Edits to a minibinder against an MJ1316 RNA cyclic group end recognition domain

The target is the MJ1316 RNA cyclic group end recognition domain-containing protein from Methanomicrobia, and the binder is a 91-residue minibinder.

Target sequence: MGREKGDRMAEFDKGRRHPREILNEIKWRGLDMERCEIEVLHRGAPKDRITLKGSEISLGRSFFARGETMIPYHRILRIWYDGRTVYSRAAR

Starting binder sequence: MSAMELLIKLFELIAKVGNKEAIRVFKDVLKNAEESEKARERYAKLFKSAYEELRKALENGKDYSEIIEEIIKDAKILLKEYEEEKEEEEQ

Backbone model:
């Protein structure tokens, strides 16, 4: 059974928020992106996913950048802040 | 491999799959990439992983349907952004 690992942060939990909005809010509030972890679909990795640190990414309009690659926000599966789940995509 | 070579090779794989919508949409992606170096470089960064995944799926006989659907979705987003950026520059 998939399960969130803790309560959502009250400051960010607005229900059905888009992952871009959550990441932008973390940055806008001046919170530490290094405490942010983002799980994305990645075919070929264990369970077809990888986890990125918030410090590795740069936010864009429809995509975020990581080094020499760009990743669409819709590929995000989960976002944690300080180990707390603040976004989880419904199972597909 | 150059940005344009990557995009062309991806289009060749899309054509091999034969998905009508993907072919139609990606032709516009290639047109934008020919018009704008900025777009071309952005598109290559986005589609590099899709090219590698589609190529591997075809080589290994694996299901590629989700990869094609994601290509279509991402391409439509890029095309919309390209049009919006051109409109903003005309201001």
């Amino acid at each position: 059974m998939g399960r969130e690992k803790g309560d959502r942060m009250a400051e960010f939990d607005k229900g059905r928020r888009h992952p871009r909005e959550i990441l932008n809010e973390i940055k806008w509030r001046g919170l530490d992106m290094e405490r942010c972890e983002i799980e994305v679909l990645h075919r070929g990795a264990p369970k077809d996913r990888i986890t990125l640190k918030g410090s590795e990414i740069s936010l864009g309009r429809s995509f975020f950048a990581r080094g020499e690659t760009m990743i669409p926000y819709h590929r995000i599966l989960r976002i944690w802040y300080d180990g707390r789940t603040v976004y989880s995509r419904a199972a597909r | 491999m150059s940005a344009m070579e990557l995009l062309i090779k991806l289009f060749e794989l899309i054509a091999k799959v034969g998905n009508k919508e993907a072919i139609r949409v990606f032709k516009d992606v290639l047109k934008n990439a020919e018009e704008s170096e900025k777009a071309r470089e952005r598109y290559a960064k986005l589609f590099k992983s899709a090219y590698e995944e589609l190529r591997k799926a075809l080589e290994n006989g694996k299901d590629y349907s989700e990869i094609i659907e994601e290509i279509i979705k991402d391409a439509k987003i890029l095309l919309k952004e390209y049009e919006e950026e051109k409109e903003e520059e005309e201001q």

The structures and binding outcomes in this document come from computer predictions, not from laboratory measurements.

Estimate whether K45T, made on the starting design as the baseline, improves, impairs, or maintains binding. It likely impairs binding, and the baseline stays as it is. K45 sits on the binder's helix 3, where it lies against the target's E68, T69 and M70, and its backbone hydrogen-bonds with the backbone of M70. With T45 the model no longer settles on a confident placement, so no new contacts can be read. A plausible reason is that threonine is shorter and uncharged, and so offers less to a strand edge with an acidic neighbor.

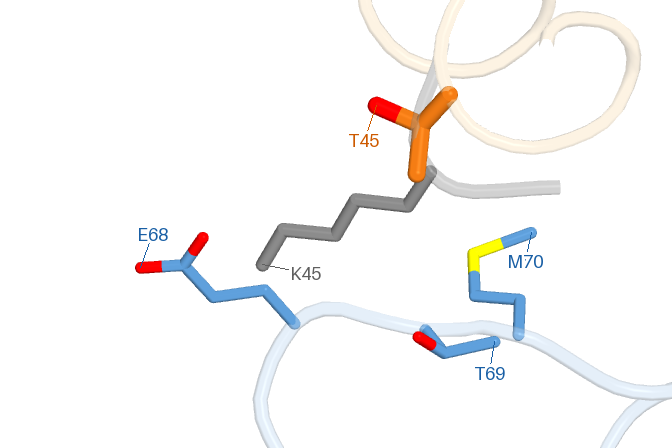
Close-up of K45T, with the old side chain in gray, the new one in orange and the target's E68, T69 and M70 in blue. Dashes in these pictures mark polar contacts in a single prediction; some don't hold up in repeat predictions, and the text doesn't count them.

Is the R42I variant predicted to strengthen or weaken binding to the target? Neither; predicted binding stays about the same, and the edit is not carried forward. R42, also on helix 3, rests against the target's M70. The shorter I42 only grazes that methionine. Since losing most of this contact costs so little, the arginine probably contributes little here.

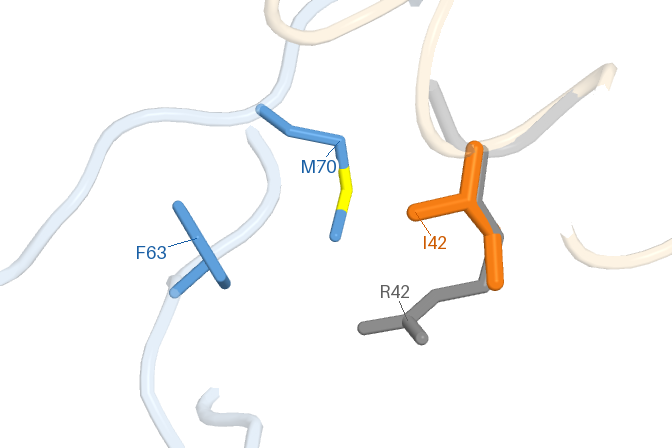
Close-up of R42I beside the target's F63 and M70.

Predict the consequence of D74S for target engagement. Probably weaker engagement, so the baseline keeps its aspartate. D74 is on the binder's helix 4, where it hydrogen-bonds to the target's H74 and forms a salt bridge with the target's R75. The S74 variant has no confidently predicted pose. Serine is polar but carries no charge, so it cannot replace the salt bridge, which may be why the prediction falters.

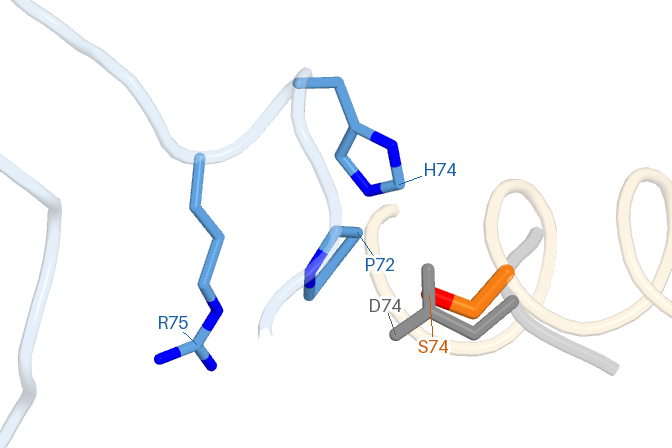
Close-up of D74S beside the target's P72, H74 and R75.

Hypothetically, would E66N make this binder worse at binding the target or better? Worse, by the model's estimate, and the edit is dropped. E66 lies on helix 4 and pairs its negative charge with the target's R43. Asparagine is polar but neutral, and the model gives no trustworthy pose for the variant. The loss of a charge partner for R43 is the likely reason.

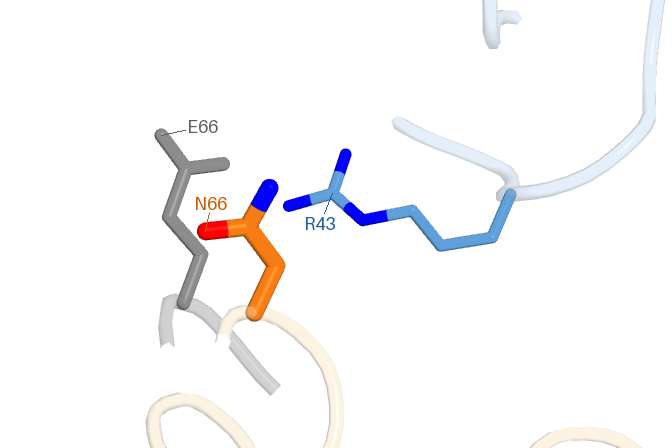
Close-up of E66N beside the target's R43.

Estimate whether E84Q improves, impairs, or maintains binding. It likely maintains binding, and the baseline is unchanged. E84, further along helix 4, makes a salt bridge with the target's R61. Q84 is nearly the same size and still reaches R61, now through a hydrogen bond. That neutral contact seems to be enough at this position, whereas the neutral edit at E66 was predicted to do harm.

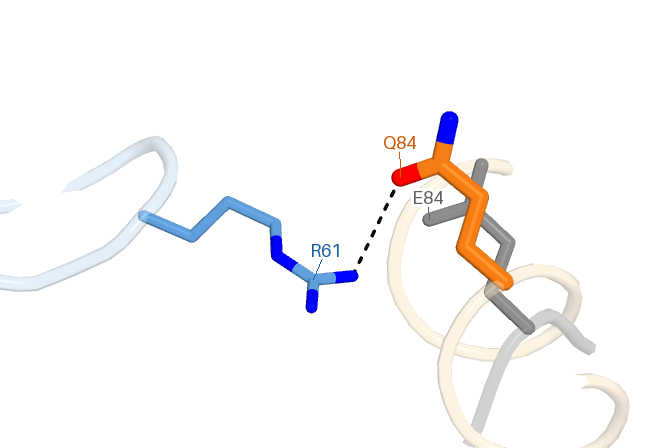
Close-up of E84Q beside the target's R61.

Is the D74V variant predicted to strengthen or weaken binding to the target? Predicted to weaken it, so D74 stays in the baseline. The aspartate's hydrogen bond to the target's H74 and salt bridge with R75 are both beyond valine, which has neither charge nor a polar group. Once again the model finds no confident pose. Together with D74S, this suggests that the acidic group matters here, and that neither a small polar side chain nor a greasy one makes up for it.

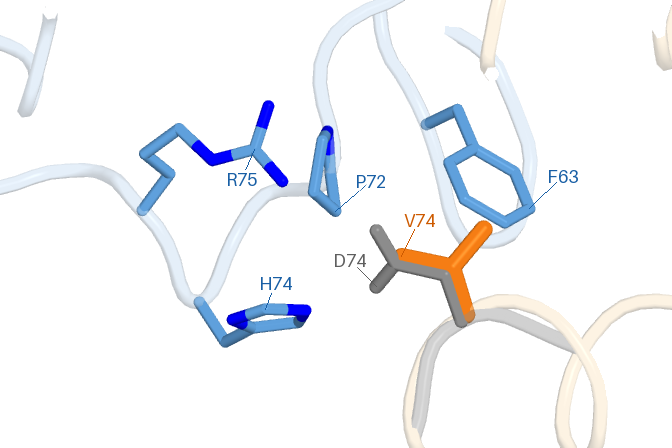
Close-up of D74V, with the variant laid onto the earlier design's pose, beside the target's F63, P72, H74 and R75.

Predict the consequence of A50Y for target engagement. Probably much stronger engagement, and Y50 is carried forward into a new baseline. A50 sits on helix 3 and has no steady contact with the target. Y50 itself only brushes the target's P72, H74 and R75, so its direct contacts do not fully explain so large a gain. The surroundings shift too: the binder's E53 now forms a salt bridge with R75, E70 lies against H74, and D74 touches F63. In exchange, D74 loses its salt bridge with R75, E81 its hydrogen bond to the backbone of S62, and E88 its salt bridge with R61. A large aromatic side chain may help the helix settle against this patch, but that is an inference.

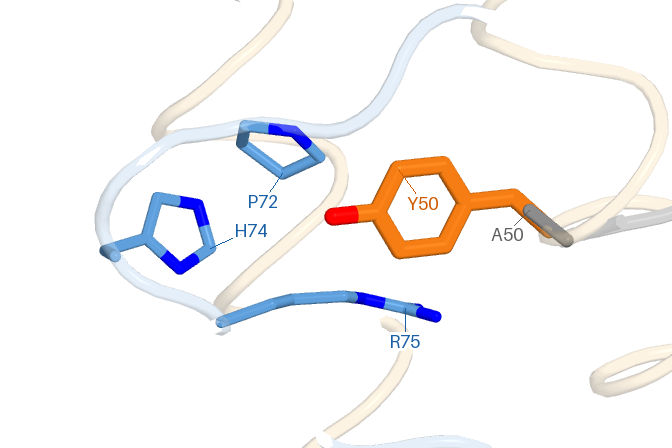
Close-up of A50Y beside the target's P72, H74 and R75.

Hypothetically, would D74S, now made on the baseline with Y50, make this binder worse at binding the target or better? Worse, according to the prediction, so the aspartate stays. In this baseline D74 rests against the target's F63, P72 and H74 and hydrogen-bonds to H74. S74 makes only slight contact with all three, its hydrogen bond is gone, and the binder's E70 no longer lies against H74. Serine is probably too short to hold these contacts.

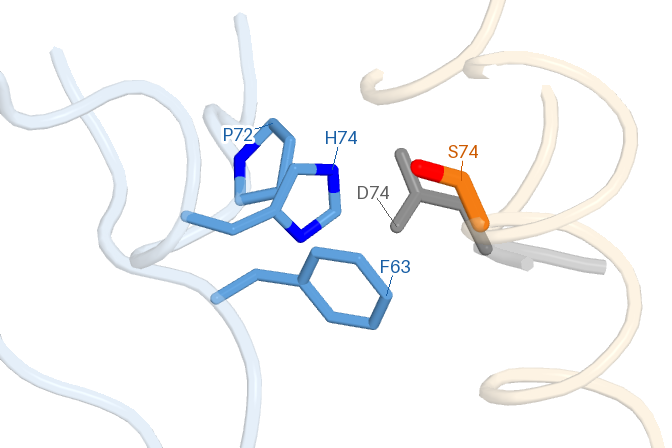
Close-up of D74S beside the target's F63, P72 and H74.

Estimate whether S49M improves, impairs, or maintains binding. It likely improves binding, and M49 joins Y50 in the new baseline. S49 is next to Y50 on helix 3 and hardly meets the target's R75. The longer M49 lies firmly against R75. Methionine is flexible and greasy, so it can probably cover the carbon-rich part of the arginine side chain while nearby acids deal with the charge.

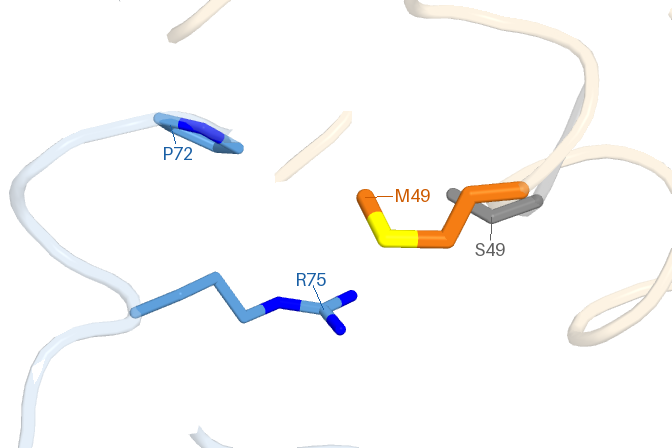
Close-up of S49M beside the target's P72 and R75.

Is the I67F variant predicted to strengthen or weaken binding to the target? Predicted to weaken it, so the baseline keeps I67. This helix 4 residue lies against the target's R43, and so does F67. The listed contacts are the same before and after, so they do not explain the drop. The larger ring may fit less comfortably, but nothing in the contacts confirms that.

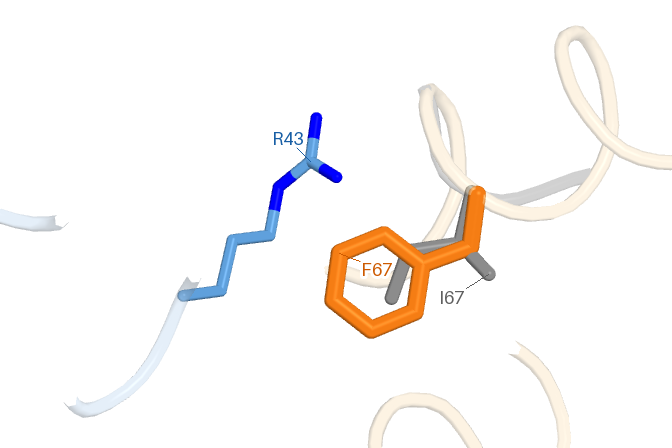
Close-up of I67F beside the target's R43.

Predict the consequence of K45V for target engagement. Probably weaker engagement, and K45 remains. In the current baseline K45 lies against the target's E68, T69 and M70, its backbone hydrogen-bonds with that of M70, and its charge pairs with E68. V45 keeps the contact with T69 and M70 but loses E68 and the backbone hydrogen bond. An uncharged side chain cannot answer the glutamate, which likely accounts for part of the loss.

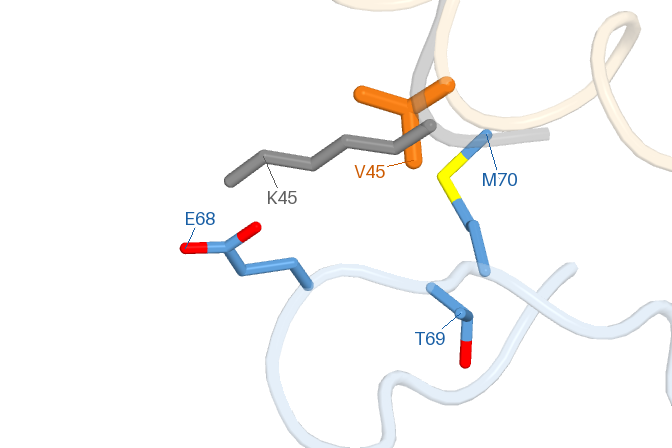
Close-up of K45V beside the target's E68, T69 and M70.

Hypothetically, would K45E make this binder worse at binding the target or better? Worse, and by a wide margin in the prediction, so the baseline is untouched. The edit replaces a positive charge with a negative one, right where the lysine pairs with the target's E68. The model offers no confident pose for E45. Two like charges facing each other probably repel, which would fit a larger drop than the one predicted for valine.

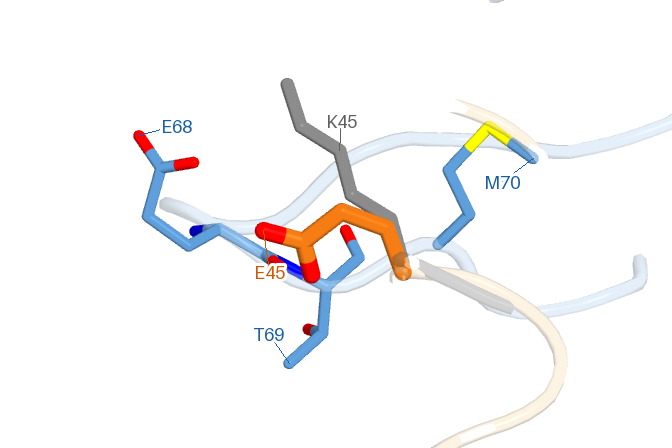
Close-up of K45E, with the variant laid onto the earlier design's pose, beside the target's E68, T69 and M70.

Estimate whether K45I improves, impairs, or maintains binding. It likely impairs binding, and the lysine stays. I45 behaves like V45: it still lies against the target's T69 and M70, but contact with E68 and the backbone hydrogen bond with M70 are gone. The extra bulk over valine does not rescue the design, which again points to the missing positive charge.

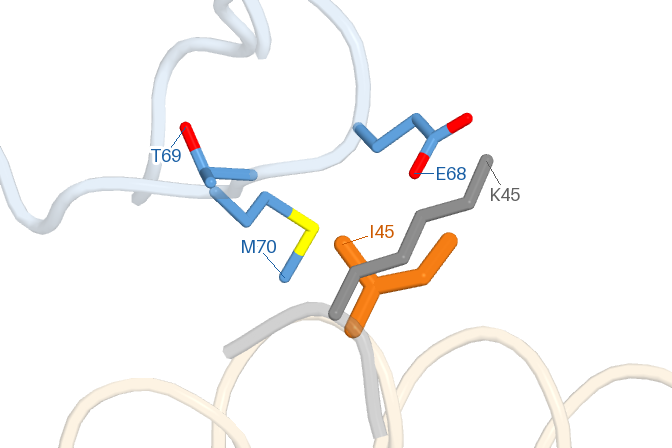
Close-up of K45I beside the target's E68, T69 and M70.

Is the E53W variant predicted to strengthen or weaken binding to the target? Predicted to weaken it, so E53 stays in the baseline. On helix 3, E53 forms salt bridges with the target's R43 and R75. W53 touches more of the target, lying against H42, R43 and R75 and hydrogen-bonding to the backbone of R43. Y50 and E81 also gain hydrogen bonds, to R75 and to the backbone of S62. Yet both of E53's salt bridges vanish, M49 comes away from R75, and E70 loses its contact with H74 and its salt bridge with R75. The extra contact apparently does not repay the lost charge pairing.

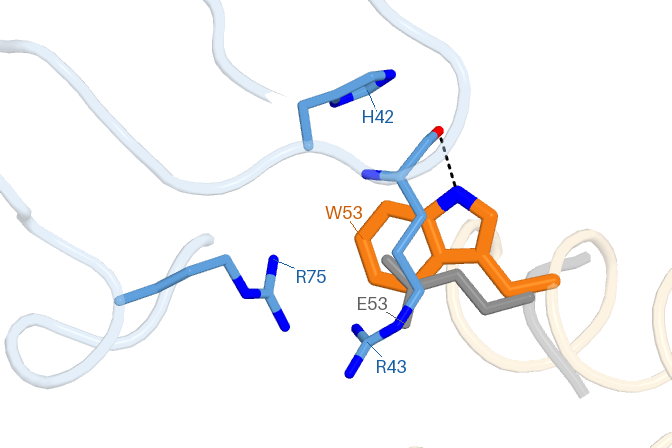
Close-up of E53W beside the target's H42, R43 and R75.

Predict the consequence of L78I for target engagement. Probably no change in engagement, and the baseline keeps L78. This helix 4 leucine lies against the target's F63, and I78 does the same. The two side chains are equally greasy and nearly equal in size, so the swap is probably close to neutral.

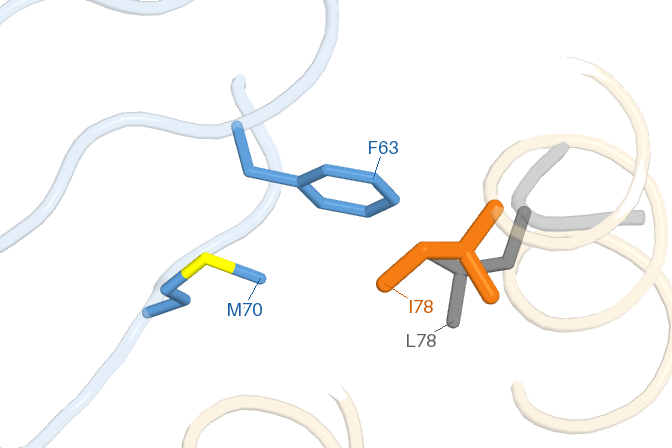
Close-up of L78I beside the target's F63 and M70.

Hypothetically, would E70K make this binder worse at binding the target or better? Far worse, as the model sees it, and E70 is retained. On helix 4, E70 forms salt bridges with the target's R43 and R75 and lies against H74. Lysine reverses the charge, and the variant has no confident pose. A positive side chain between two arginines would be expected to repel both.

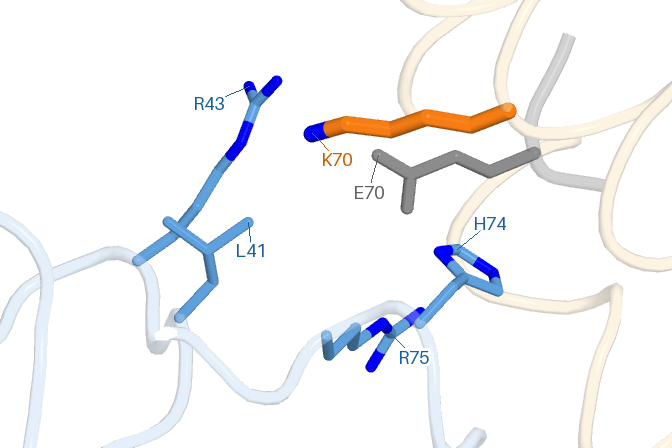
Close-up of E70K beside the target's L41, R43, H74 and R75.

The best design overall is the starting binder with S49M/A50Y, predicted to bind far better than the start: MSAMELLIKLFELIAKVGNKEAIRVFKDVLKNAEESEKARERYAKLFKMYYEELRKALENGKDYSEIIEEIIKDAKILLKEYEEEKEEEEQ

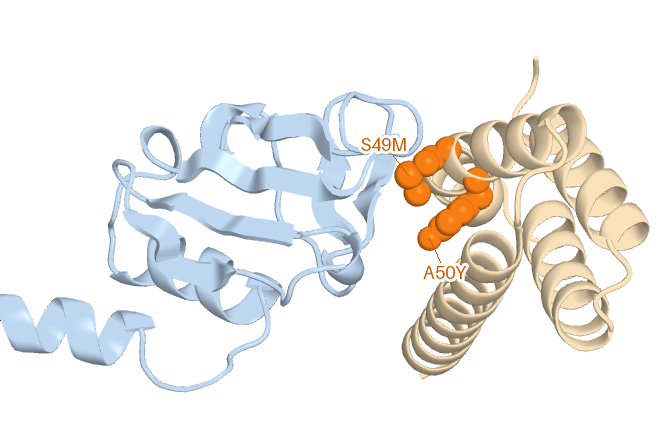
The whole final complex, with the target in pale blue, the binder in pale orange and the side chains that differ from the start as orange spheres.

What does this target want from a binder? The predictions favor acids facing its arginines. E66, E70 and D74 each look worse when their charge is removed or reversed. E53 probably belongs with them, though only tryptophan was tried there, so lost charge and added bulk cannot be separated. At E84, by the target's R61, a neutral glutamine appears to serve as well. Position 45 is the opposite case: beside the target's E68 it favors lysine, and threonine, valine, isoleucine and especially glutamate all look worse.

Around these charges, larger side chains on helix 3 help: tyrosine at 50 brings the large predicted gain, and methionine at 49 adds a further one against R75. By the target's F63, position 78 accepts leucine or isoleucine. Position 42 tolerates isoleucine in place of arginine, while position 67 favors isoleucine over phenylalanine, for reasons the contacts leave open. The main things to avoid are positive charge near R43 and R75, negative charge near E68, and giving up a salt bridge merely to touch more surface.